Interviewer: The target is a probable branched-chain-amino-acid aminotransferase from Hyphomicrobiales: MIIARVTRRNELSPLHAVKSLNYLDNILARQEAAAQGADDALLLNTRGRVAESTIANLFVVIGNMLLTPPVCEGALPGIMRAEVLREHGSEMNLSEEDLAQAQEIFLTSSLGIRSVSHLEGRELPATFPVAESLRASLGLL

The starting nanobody, numbered sequentially like the target, is: EVQLVESGGGLVQAGESLRLSCAASGSIYENDFMGWYRQPPGKQREGVAAISQKDYKMYAESVKGRFAISKANAKNTVYLQMNSLRPEDTAVYYCKVDRLLSSYWGQGTQVTVSS

Predicted structure:
Amino acid sequence: MIIARVTRRNELSPLHAVKSLNYLDNILARQEAAAQGADDALLLNTRGRVAESTIANLFVVIGNMLLTPPVCEGALPGIMRAEVLREHGSEMNLSEEDLAQAQEIFLTSSLGIRSVSHLEGRELPATFPVAESLRASLGLL
Amino acid sequence: EVQLVESGGGLVQAGESLRLSCAASGSIYENDFMGWYRQPPGKQREGVAAISQKDYKMYAESVKGRFAISKANAKNTVYLQMNSLRPEDTAVYYCKVDRLLSSYWGQGTQVTVSS
């Protein structure tokens, strides 16, 4: 996964929470990812903070914290994101510096939970214990 | 098992300061974060600040530059220095220990900021 640089999520627009209206941003970000050999792109908001990926909400593990960007940062309020947050994790603003501290990153969508192996070419640890535990507890195995 | 006790809340005027304290009983693990969440009247609980055992600090954007989190490891205690308080900072403030999929919460302390 790369961080998209050609476009940003406009967290200040009342329309950012409407999935179909983010379509052009997602296309441009996916084209940028494909040009770099990546399968997805992380979108930053207008303040340079993490919003979500082109296809999913993002969760990060930093130490023993499980975090996801708040909806007001430009993330869609996904159903799987809500399921994780119901019992685990917290919303907090995430910078690119915070991403550098993450030992596990995963994506949530209607299709479930998918672990991220690489961010900006940096290889993350090969094990995904938090994502595996969440899949088990949510019945996604 | 961790039990958390908050103190230091109260009623203050806008522009004043308060310092919250949270004492933890029980073991705090190397990778745990201690931190503060708040619940404003009629709103959902939101993150305020967190600190790792290695002094990595995170803040909500709304409090950056005004609030400072710190800890005293020998006492398993975390502090929140709240400066330049605003009426919108009015909330119940909760201490939390983050341990991945298991978390521990205090009972909360009320902070009220009058204009």

Designer: All structures and binding outcomes here are computed predictions, not measurements.

Interviewer: What does the first trial, L100W in the binder's CDR3, do?

Designer: The modelled interaction gets much weaker than in the starting design, our reference. Leu100 rests against target Asn64 and Val130, with a backbone hydrogen bond to Asn64. Tryptophan yields no reliable binding arrangement, perhaps because its ring is too bulky here.

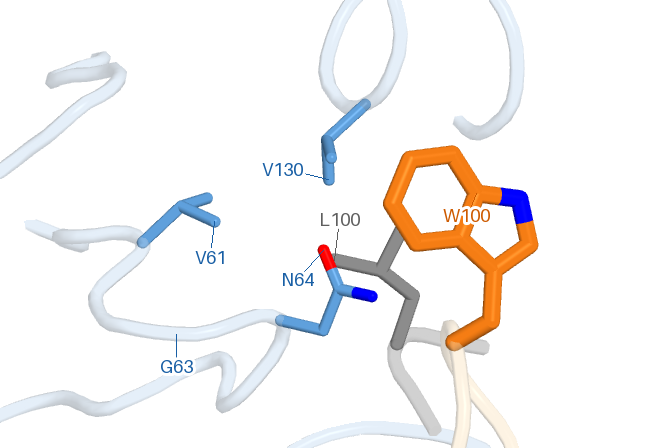
L100W near target Val61, Gly63, Asn64 and Val130, with the old side chain gray, the new one orange and target residues blue. Dashes in these pictures mark polar contacts in a single prediction; the text follows the consensus of the predictions, so the two can differ.

Interviewer: And L101I, next along the loop?

Designer: It underperforms in silico. Leu101 touches target His88 and Leu134, and its backbone hydrogen-bonds to His88. Isoleucine retains only the His88 packing, so branching nearer the backbone may fit less well.

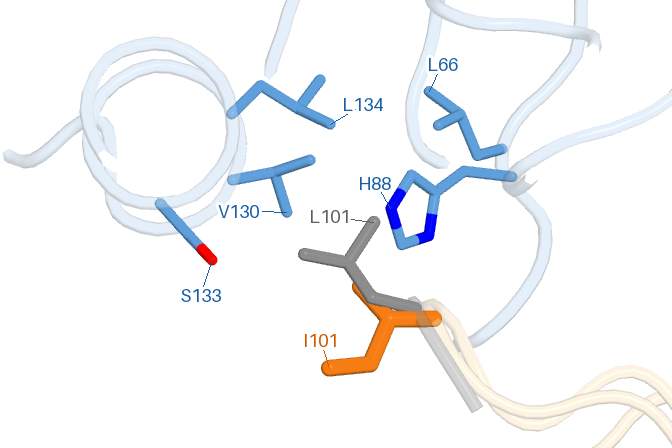
L101I beside target Leu66, His88 and Leu134.

Interviewer: What about L101S?

Designer: By the model, that design is far less likely to bind. It cannot be placed with confidence. Small, polar serine probably cannot replace leucine's packing against target His88 and Leu134.

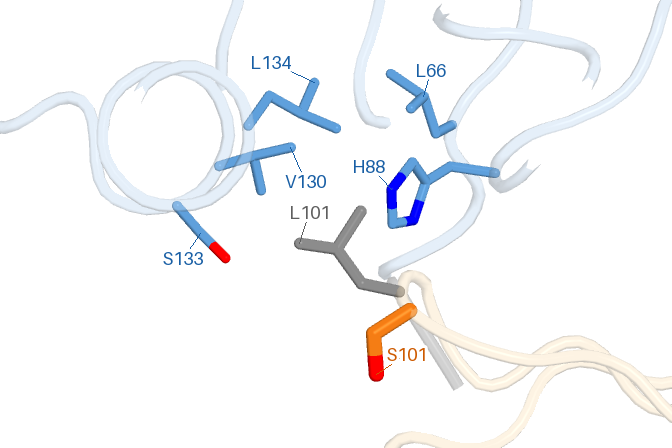
L101S with target Leu66, His88 and Leu134.

Interviewer: How does D98Y in CDR3 fare?

Designer: It performs about the same in silico, so the reference stands. Tyrosine lies against target Met65, as aspartate does. Binder Tyr37 and Ala50 lose their packing with target Ser90 and Met65, respectively, at no evident net cost.

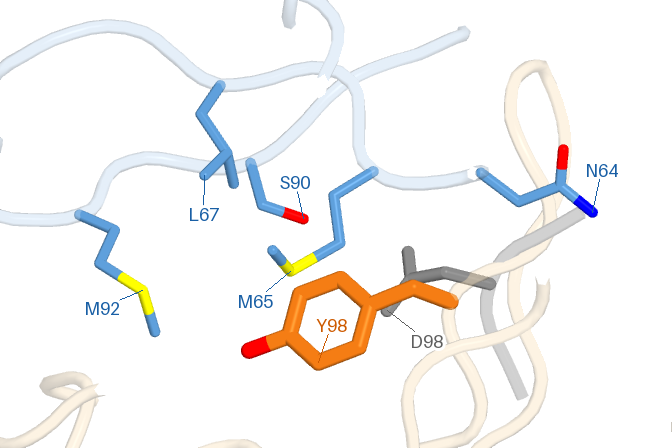
D98Y among target Met65, Leu67, Ser90 and Met92.

Interviewer: What happens with L100D?

Designer: The calculation disfavors it. Leucine's contacts with target Asn64 and Val130 give way to a backbone hydrogen bond to target His88. The binder shifts, gaining some packing, but its Asn31 and Asp32 lose their hydrogen bonds to Asn64. A charge may be poorly suited beside nonpolar Val130.

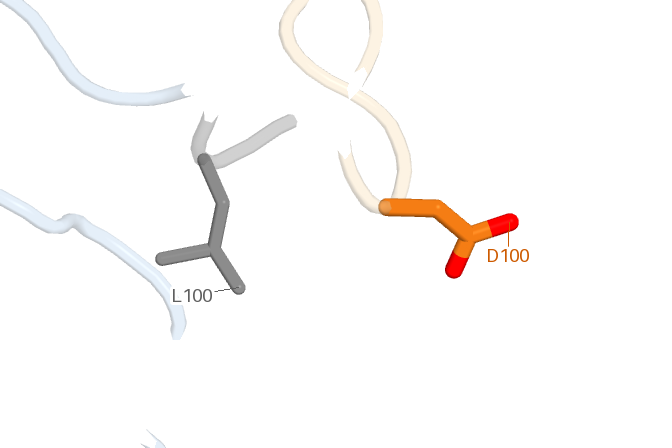
L100D, with the old binder overlaid on the new pose and no target residue near enough to draw.

Interviewer: And R99P, also in CDR3?

Designer: The modelled interaction weakens. Arg99 only grazes target Asn64, whereas proline packs against Asn64 and Met65. However, the pose moves, costing binder Asn31 its backbone bond to Asn64 and binder Phe33 its contact with target Ile62. Proline's rigid ring may reshape the loop.

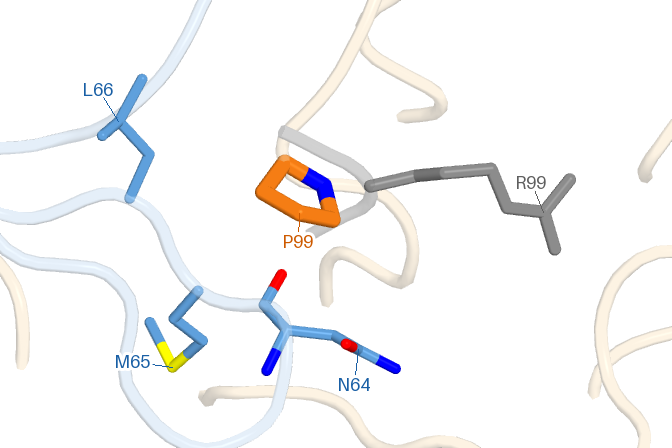
R99P near target Asn64, Met65 and Leu66, with the old binder overlaid on the new pose.

Interviewer: What does N31Y do in CDR1?

Designer: It is strongly favored by the calculation and becomes the reference. Asn31 touches target Gly63 and Asn64, with a backbone bond to the latter, yet tyrosine has no consistent partner. The binder settles differently: its Phe33 trades target Ile62 for Leu67 and Ser90, its Tyr37 trades Ser90 packing for a hydrogen bond to the target's Glu91 backbone, and its Asp32 loses the Asn64 bond. The benefit seems indirect, arising from this repositioning.

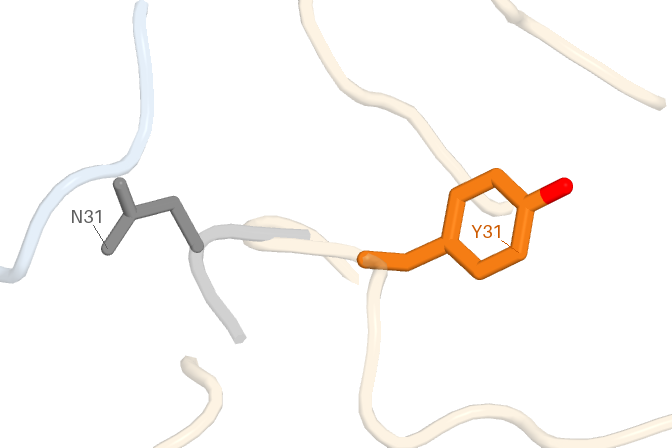
N31Y, with the old binder superimposed on the new pose and no target residue within drawing range.

Interviewer: With Tyr31 carried forward, what about Y56F in CDR2?

Designer: The modelled interaction is essentially unchanged, and tyrosine stays. Both rings contact target Ile62 and Gln101. Phenylalanine adds Gly63 and Met65, while binder Ser52 loses its Gly63 packing. The hydroxyl appears dispensable.

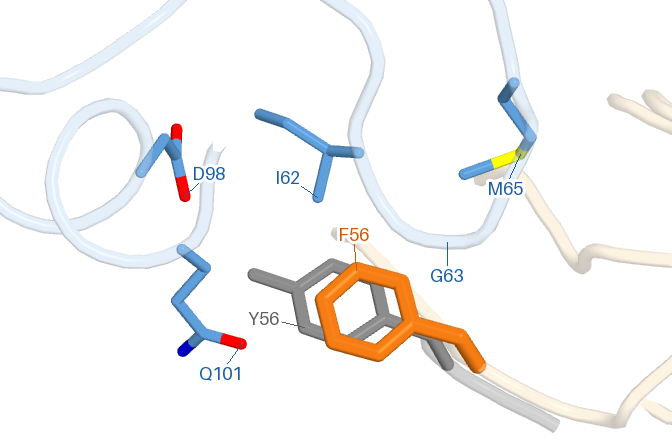
Y56F beside target Ile62, Gly63, Met65 and Gln101.

Interviewer: How does K96N in CDR3 turn out?

Designer: It underperforms badly in silico. Lys96 hydrogen-bonds to target Ser90 and the Gly89 backbone, while the asparagine variant finds no dependable pose. The shorter, neutral side chain probably cannot reach that target loop.

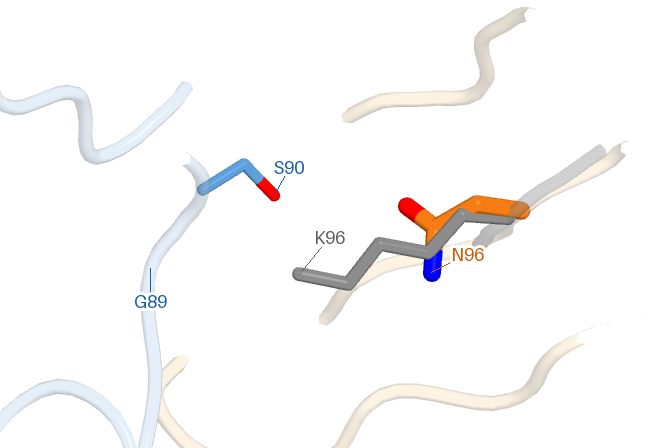
K96N overlaid on the earlier design's pose, near target Gly89 and Ser90.

Interviewer: And the CDR2 substitution Q53N?

Designer: Binding becomes less likely, by the model. Gln53 has no lasting target contact, whereas asparagine touches and hydrogen-bonds to target Asn64. Meanwhile, binder Asp98 exchanges its bond to the target's Gly89 backbone for one to Ser90. These contacts do not clearly explain the decline.

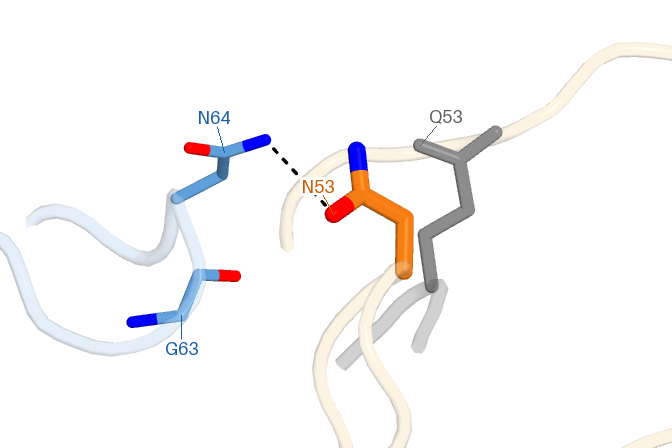
Q53N next to target Gly63 and Asn64.

Interviewer: What comes of D32T in CDR1?

Designer: It is disfavored by the calculation. Asp32 sits against target Asn64, which threonine only brushes. Binder Asp98 again switches from target Gly89 to Ser90, and binder Ser102 gains a backbone bond with target Glu87. The lost contacts may outweigh the new ones.

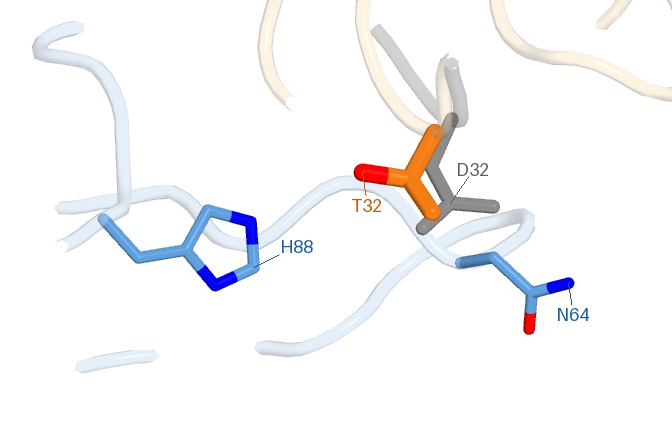
D32T with target Asn64 and His88.

Interviewer: What about S52G in CDR2?

Designer: The calculation has no real preference, so serine stays. Glycine gives up most of serine's packing against target Gly63 and Met65, but binder Gln53 gains hydrogen bonds to target Gly63 and Asn64, possibly compensating. Binder Asp98 loses its Gly89 contacts, so that loss is not always costly overall.

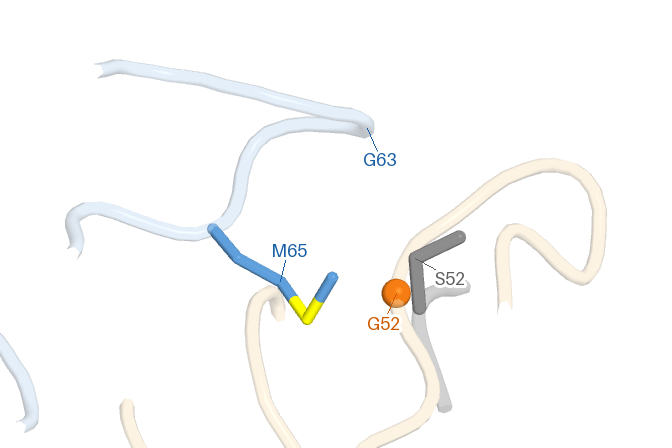
S52G beside target Gly63 and Met65.

Interviewer: And S102T in CDR3?

Designer: The modelled interaction gets far weaker. Serine hardly reaches target Glu87, while threonine forms a backbone-to-backbone bond with it, and binder Asp98 lets go of target Gly89. The added methyl may distort the loop, though the contacts leave the size of the drop unexplained.

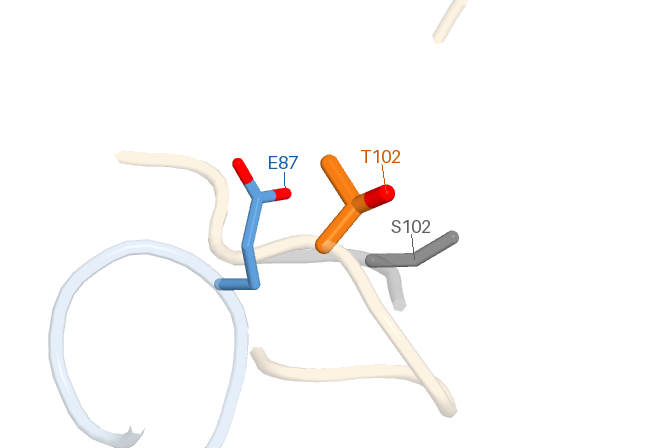
S102T near target Glu87.

Interviewer: How does D98L compare with the reference?

Designer: It is heavily disfavored by the calculation. Aspartate nestles against target Gly89 and hydrogen-bonds to its backbone; leucine leans on target His88 instead and cannot make that bond. Polarity seems to matter here in this pose. The tolerated tyrosine belongs to the starting pose, where this position faces target Met65.

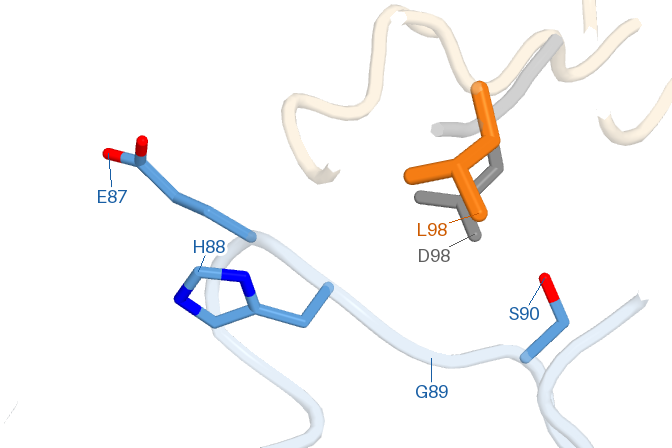
D98L alongside target Glu87, His88, Gly89 and Ser90.

Interviewer: What does L101R do?

Designer: It outperforms the reference in silico and takes its place. In this pose, Leu101 offers only a backbone bond with target Glu87. Arginine keeps that, adding a salt bridge to Glu87 and a hydrogen bond to target Ser137. Its long, positive side chain plausibly suits these polar helix residues. Isoleucine and serine lack that reach and charge, though their trials start from the earlier pose.

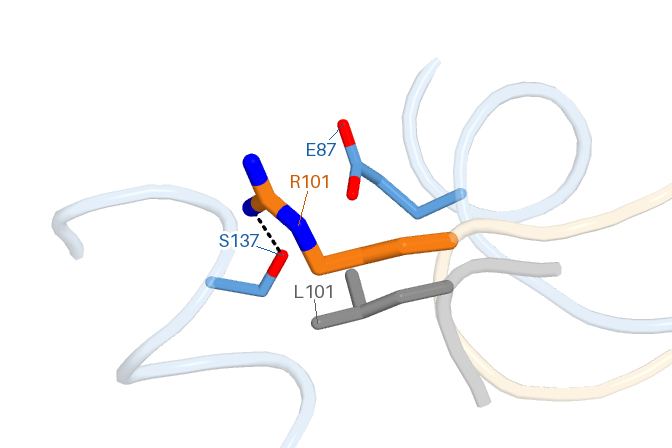
L101R with target Glu87 and Ser137.

Interviewer: With Tyr31 and Arg101 in place, what about D98F?

Designer: The model makes it much less likely to bind. Asp98 now contacts target His88 and Gly89, hydrogen-bonding to both, while phenylalanine gives no trustworthy complex. As with leucine, a nonpolar side chain apparently cannot replace those bonds.

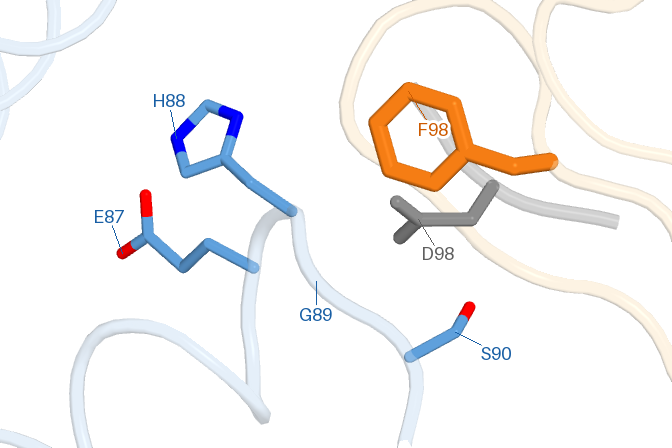
D98F near target Glu87, His88, Gly89 and Ser90.

Interviewer: Which design is best overall?

Designer: N31Y/L101R, which far outperforms the start in silico and has a confidently predicted interface: EVQLVESGGGLVQAGESLRLSCAASGSIYEYDFMGWYRQPPGKQREGVAAISQKDYKMYAESVKGRFAISKANAKNTVYLQMNSLRPEDTAVYYCKVDRLRSSYWGQGTQVTVSS

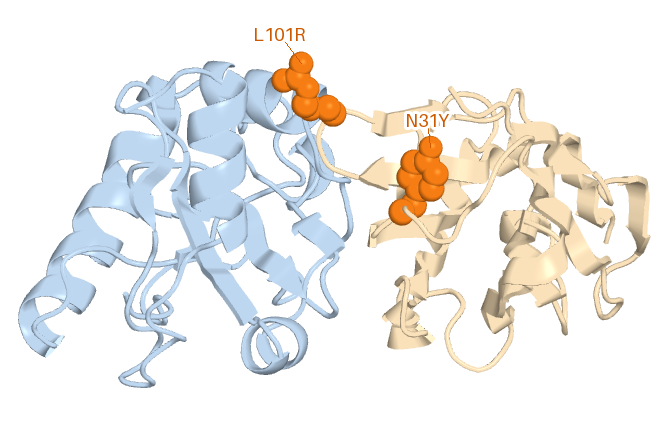
The final complex, with the target pale blue, the binder pale orange and the N31Y/L101R side chains as orange spheres.

Interviewer: So what does this target want from a binder?

Designer: The predictions favor nonpolar cover for the target's strand residues Ile62, Met65, Leu67 and Met92, supplied by binder Phe33, Ala50, Met58 and either tyrosine or phenylalanine at 56. Along target Glu87 to Glu91, they favor polar partners: long, positive Lys96 and Arg101, the small hydrogen-bond acceptor Asp98, and framework Tyr37. Binder Tyr31 appears to help through the pose.

In that pose, the predictions argue against shortening binder Lys96 or making Asp98 hydrophobic, and even against the modest substitutions D32T, Q53N and S102T. In the starting pose, they disfavor proline at binder position 99, tryptophan or aspartate at 100, and isoleucine or serine at 101. A new contact alone does not ensure better predicted binding, so weigh it against changes across the whole interface.